Designing a minibinder against an archaeal ribosomal subunit interface protein

The target was the ribosomal subunit interface protein from Archaea.

Target sequence: MNDKIQLVDIAQMGDEMDTELIKDEIQKRFDKIQSINDSSKAKIYFKKHHDNPQGSPKYEVRVSVETPHKTFMSEKTDFSVIDAVTNAMDSAEKETRKYFDKRKAERINDARLSV

Starting binder: SLKEKIDKVLEKFSKYVNSEVDAVKMKTGKPPMSEEKRKELKDKIKEVLEKAKTPEELREKLKEAKVVALAMAGEDKDIQTVIARFLDFRIKKQ

Backbone model:
């Protein structure tokens, strides 16, 4: 796993989970985030909920994308750990992209006005 | 060995598909893919992968298995996503 990605409590997902598949989805989506800002780092927190002992467990994934400018947070819960991961990371990516696109547009407008 | 690699992929597929089909049921309320259909899917993937004669051929057989497995999923977008996600990862890893 990339030094810029920290996984917290992934072991809570259990032995039956394909951890390598989960890590691959995380790396793929982090590459998209890093393309927005190459100084980005991510912390990804995993929690398995046992609130319904006779039903299927739910998986909570919290994503923290840290950049020098701002930290972007997302939290998703799903019966599928993969879907929780992808949804949380996609949401964090959208917020990251929105921020940096707006910042870029403001810099372009400022440059035009200064000339 | 090649047989051990194939058996491991099939074991991981079974566990992953069972978990993901249950998740789809919980989210959508739709009847899950039946255990009979899941077995048919696994058996068909096994049939395709076992045609590989060397570990080097396994990557191509995984690609063939993806085509067949997606056809068996029909128009079920959720199951298509489950299948593609797993097999795309295994193709990449191989």

All structures and binding effects described here came from prediction, not measurement.

Due to p.Lys92Leu, the predicted interaction was weakened relative to the starting design, which remained the baseline. Lys92, on the binder's fourth helix, had formed a salt bridge with target Asp24. Leucine only grazed that residue, and losing the charge pairing probably explained the cost.

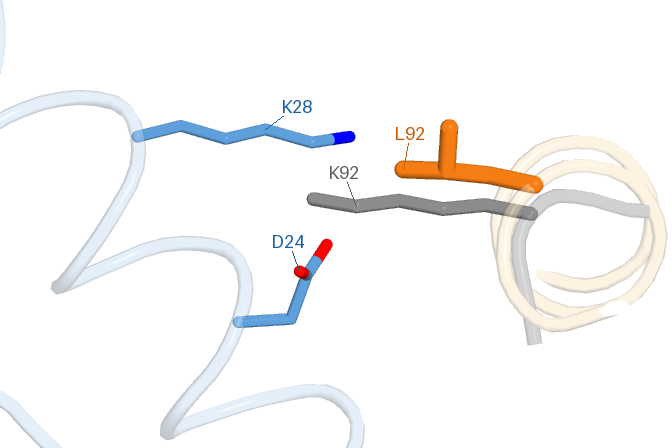
Close-up of p.Lys92Leu with target Asp24 and Lys28, showing the old side chain in gray, the new in orange and target residues in blue. These views use one predicted model apiece and draw its polar contacts as dashes; the text counts only contacts that most of the models share.

The p.Arg85Pro/p.Lys92Arg variant looked, in the model, like a large step backward. Binder Arg85 had rested against target Glu25 and Ile82 and paired with Asp83, but the variant could not be placed reliably. Arginine at 92 preserved the charge, whereas proline tends to disrupt helices, making proline the likelier, though unproven, cause.

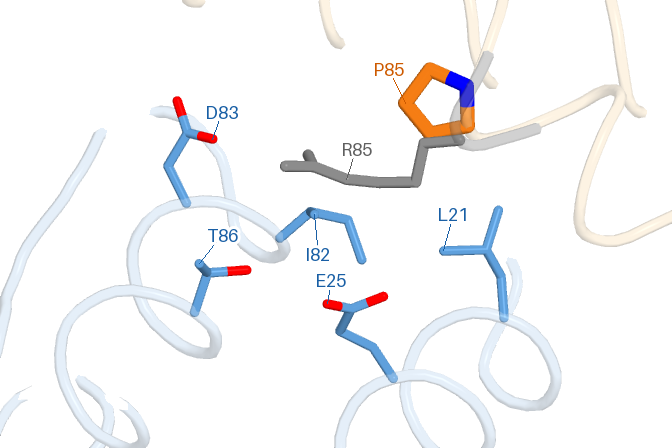
Close-up of p.Arg85Pro with target Leu21, Glu25, Ile82, Asp83 and Thr86.

Once p.Phe89Tyr/p.Arg90Lys was made, the predicted interaction was undermined. Binder Phe89 had lain against target Glu20, Leu21 and Asp24; in a shifted pose, tyrosine traded Asp24 for Met17. Binder position 90 lost its salt bridge to target Asp18, as did Arg85 its bridge to Asp83. New packing around target Met17 apparently did not compensate.

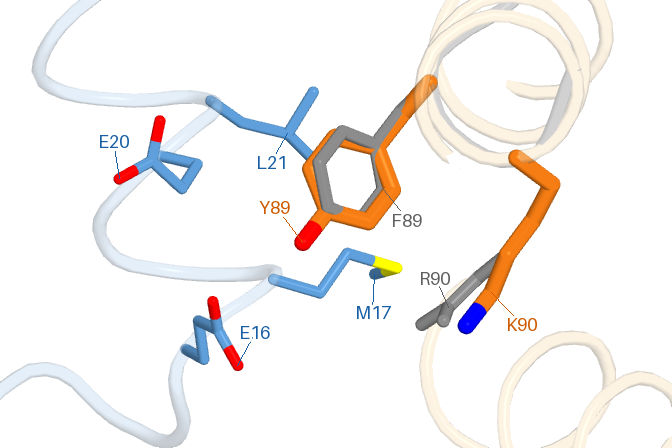
Close-up of p.Phe89Tyr/p.Arg90Lys with target Glu16, Met17, Glu20 and Leu21, the old binder overlaid on the new pose.

The predicted verdict on p.Ser19Gln was beneficial, and it became the baseline. Ser19, on the binder's first helix, had only brushed target Met17. Glutamine hydrogen-bonded to the backbone of target Glu16, suggesting that a longer polar side chain could reach partners that serine could not.

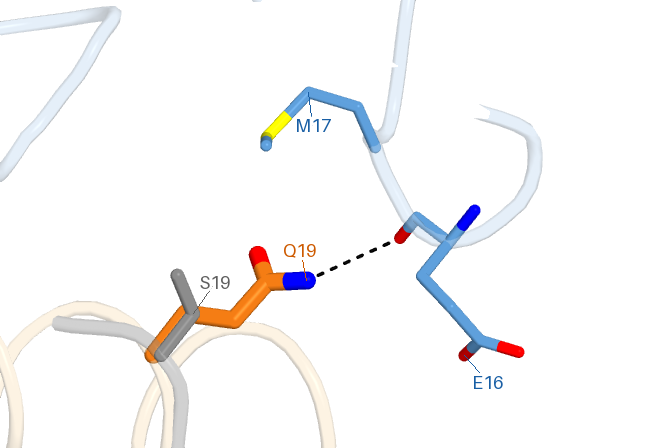
Close-up of p.Ser19Gln with target Glu16 and Met17.

According to the prediction, p.Lys15Leu/p.Phe89Val made the binder much worse at holding the target. Binder Leu15 sat more closely against target Glu16 than lysine had, but Gln19 lost its hydrogen bond there. Val89 kept phenylalanine's neighbors, though a small branched side chain presumably covered them less fully. Neither swap could be blamed alone.

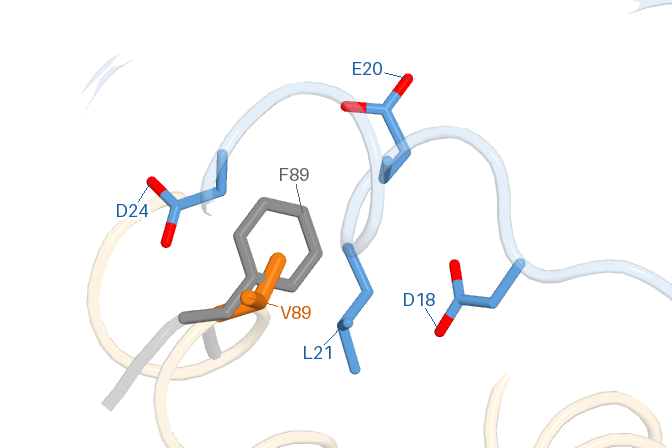
Close-up of p.Phe89Val with target Asp18, Glu20, Leu21 and Asp24.

If tested, p.Ala23Leu was expected to come out far behind the baseline. Ala23, on the binder's first helix, had nestled against the target loop residues Phe79 and Ser80. With leucine, no dependable binding arrangement emerged, probably because the gap was too narrow for a bulkier side chain.

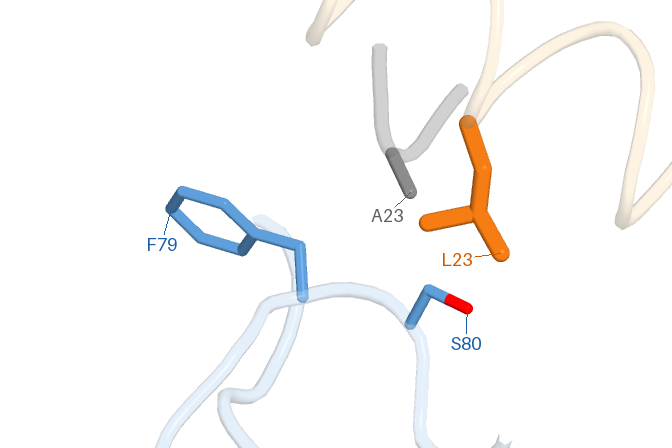
Close-up of p.Ala23Leu with target Phe79 and Ser80.

Due to p.Val9Ile/p.Pro31Val, the predicted interaction was greatly reinforced, and both swaps joined Gln19 in the baseline. Binder Val9 had made no lasting contact, whereas the slightly longer isoleucine reached the hydrophobic side chain of target Met17. Position 31, in a binder loop, had no stable target contact before or after, but could have influenced the fold, so the credit belonged to the pair.

The pose also moved. Binder Lys8 and Lys12 formed salt bridges with target Asp15, and Lys8 also leaned on Met17. Binder Gln19 left target Glu16 and now hydrogen-bonded to Tyr59 and the Val81 backbone, while binder Glu20 gave up its hydrogen bond to target Ser80.

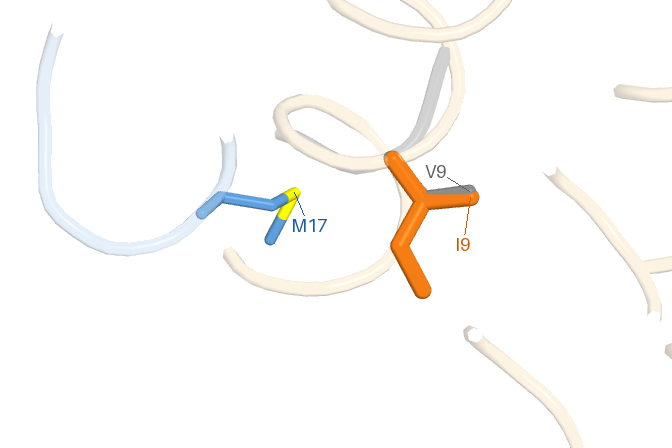
Close-up of p.Val9Ile with target Met17, the old binder overlaid on the new pose.

Honestly, p.Arg85Gln looked like a wash in the model, and the baseline stayed. Binder Arg85 had packed against target Glu25 and Ile82 and made salt bridges with Glu25 and Asp83, but it also lay near the like-charged Arg29. Glutamine made only glancing contacts. Relief of that repulsion may have offset the lost attractions.

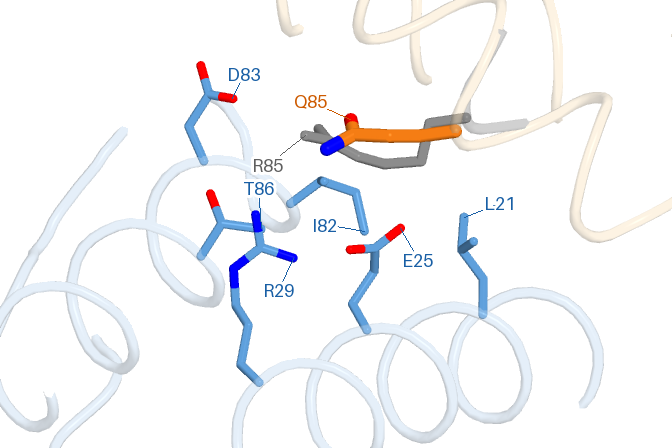
Close-up of p.Arg85Gln with target Leu21, Glu25, Arg29, Ile82, Asp83 and Thr86.

Once p.Arg90Gln was made, the predicted interaction stayed about as it was in the baseline. In this pose, binder Arg90 lay against target Met17 and no longer paired with Asp18. Glutamine merely skimmed Met17, suggesting that neither the charge nor the packing contributed much here.

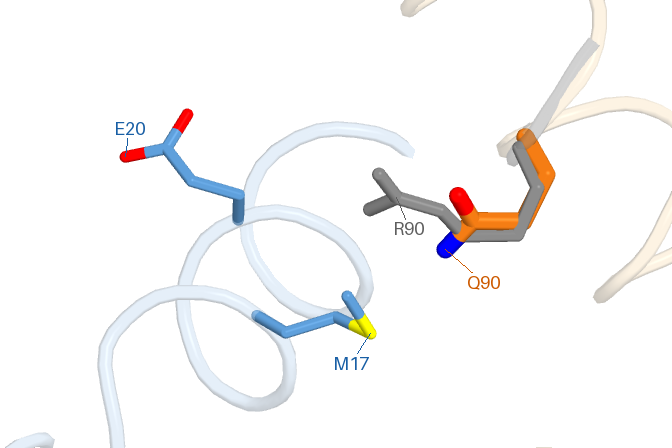
Close-up of p.Arg90Gln with target Met17 and Glu20.

For p.Ala23Ser/p.Arg85Gly, the computed verdict was strongly detrimental. Binder Ala23 now touched the target only lightly, and serine added a hydrogen bond to target Asp78. Gly85 lost arginine's contacts, while binder Gln19 let go of target Ser80 and Val81. Since glutamine had been tolerated at 85, glycine's tendency to loosen helices was a more plausible explanation than the missing charge, although serine may have contributed.

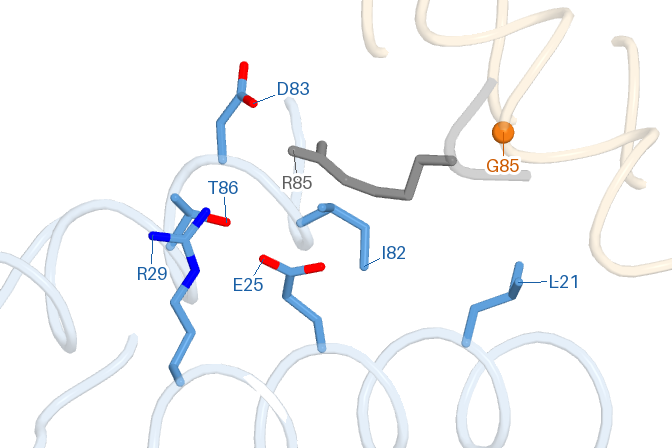
Close-up of p.Arg85Gly with target Leu21, Glu25, Arg29, Ile82, Asp83 and Thr86.

According to the prediction, p.Ile9Arg/p.Glu20Met left the binder far less able to hold the target. Arg9 lost isoleucine's hydrophobic contact with target Met17. Methionine removed the like-charge pairing between binder Glu20 and target Asp83, but hardly engaged Asp83 or Ser80, and binder Asp22 came off target Phe79. Either swap could have done the damage.

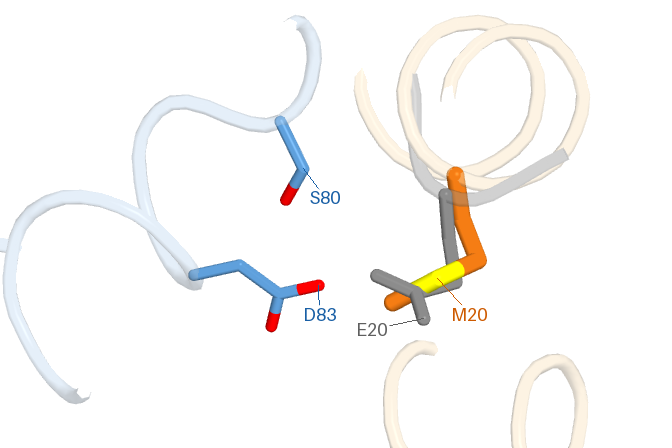
Close-up of p.Glu20Met with target Ser80 and Asp83.

If tested, p.Glu20Tyr was expected to fall well behind the baseline. Tyrosine removed the apparent repulsion with target Asp83 but found no steady partner. The binder shifted, its Lys8 and Lys12 lost their salt bridges to target Asp15, and its Gln19 returned to target Glu16. Glutamate seemed to support the baseline pose in a way its own contacts did not explain.

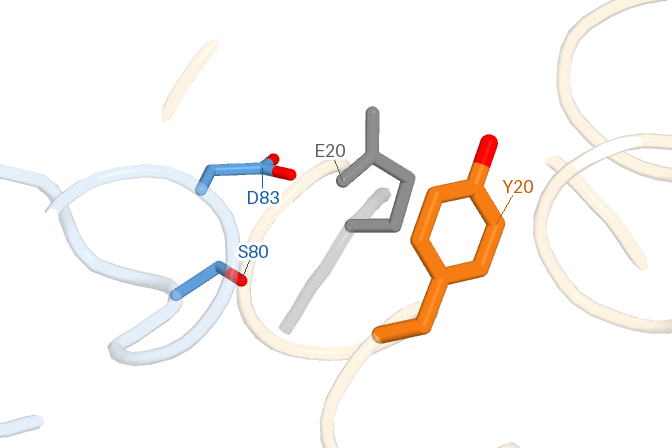
Close-up of p.Glu20Tyr with target Ser80 and Asp83.

Due to p.Phe89Glu, the predicted interaction was severely undermined, and the binder could no longer be placed with confidence. The phenylalanine ring had covered target Leu21 and the neighboring Glu20 and Asp24. Glutamate probably both removed that hydrophobic cover and brought a negative charge between acidic residues.

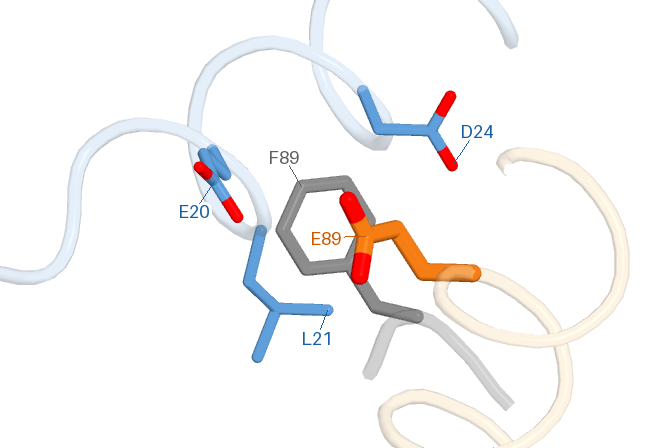
Close-up of p.Phe89Glu with target Glu20, Leu21 and Asp24.

The p.Glu60Asp/p.Phe89Glu variant looked like a major step backward in the model, again without a trustworthy pose. Glu60, on the binder's third helix, had made no persistent target contact. The swap at 89 had been enough to cause this result alone, so little could be learned about Asp60.

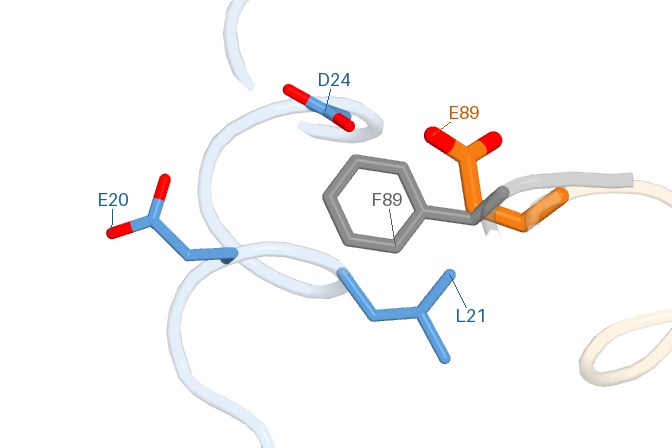
Close-up of p.Phe89Glu with target Glu20, Leu21 and Asp24.

Once p.Arg90Lys was made, the predicted interaction was essentially preserved, and the baseline was kept. Lysine lay against target Met17 as arginine had, and binder Phe86 joined it there. This hinted that tyrosine had been the problem in p.Phe89Tyr/p.Arg90Lys, but the pose had changed since then, and Arg90 had still been paired with target Asp18 at that stage.

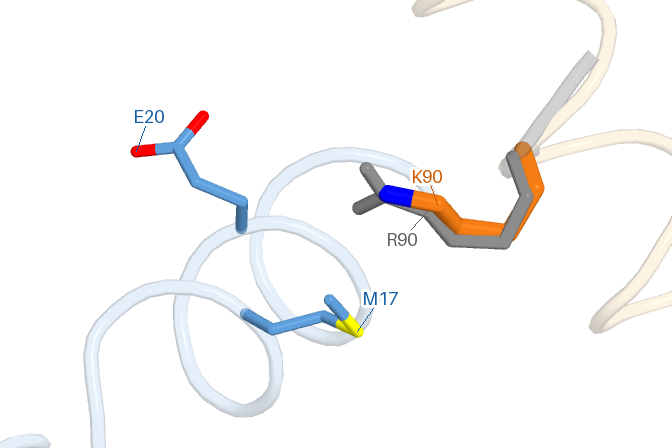
Close-up of p.Arg90Lys with target Met17 and Glu20.

The predicted verdict on p.Gln19Arg/p.Glu20Gln was heavily detrimental. Binder Arg19 abandoned glutamine's contacts with target Tyr59, Ser80 and Val81 for Glu16, while Gln20 replaced the repulsion with target Asp83 by a hydrogen bond to Ser80. As with p.Glu20Tyr, the pose shifted and binder Lys8 and Lys12 lost target Asp15, which probably outweighed the new contacts.

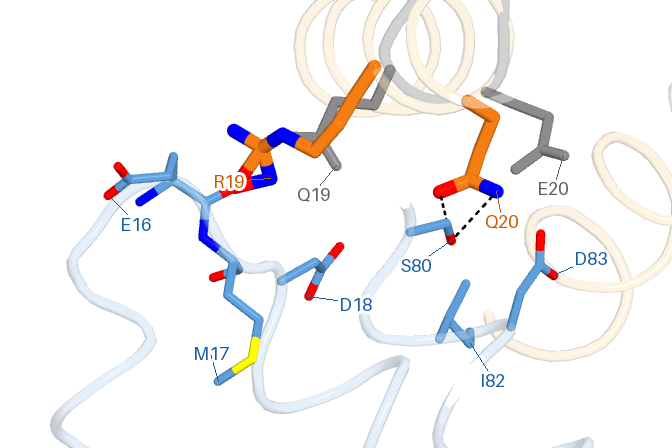
Close-up of p.Gln19Arg/p.Glu20Gln with target Glu16, Met17, Asp18, Ser80, Ile82 and Asp83, the old binder overlaid on the new pose.

The best design overall was p.Val9Ile/p.Ser19Gln/p.Pro31Val, which had a confidently modelled interface and was predicted to bind far better than the start.

Final binder: SLKEKIDKILEKFSKYVNQEVDAVKMKTGKVPMSEEKRKELKDKIKEVLEKAKTPEELREKLKEAKVVALAMAGEDKDIQTVIARFLDFRIKKQ

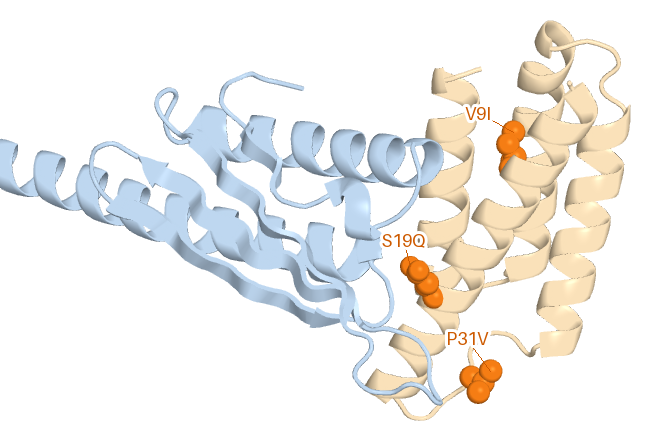
The final complex, with the target in pale blue, the binder in pale orange and side chains differing from the start as orange spheres.

Against this target, the predictions favored hydrophobic contact bordered by positive charge. On the binder's first helix, Ile9, gained together with Val31, met target Met17, while Lys8, Lys12 and Lys15 paired with the acidic Asp15 and Asp18. Binder Tyr16 lay against target Leu21 and Ile82, and Asp22 and Met26 against Phe79, though these were never varied. Position 19 favored glutamine for its hydrogen-bonding reach. On the fourth helix, the predictions favored phenylalanine at 89 over target Leu21 and a positive side chain at 92 beside Asp24. Position 85 accepted arginine or glutamine, and position 90 accepted arginine, lysine or glutamine.

The predictions argued against bulk at binder position 23 and negative charge at 89 and, less directly, against proline or glycine at 85 and arginine at 9. They also favored keeping binder Glu20: despite its closeness to target Asp83, every variant that replaced it was predicted to bind far worse.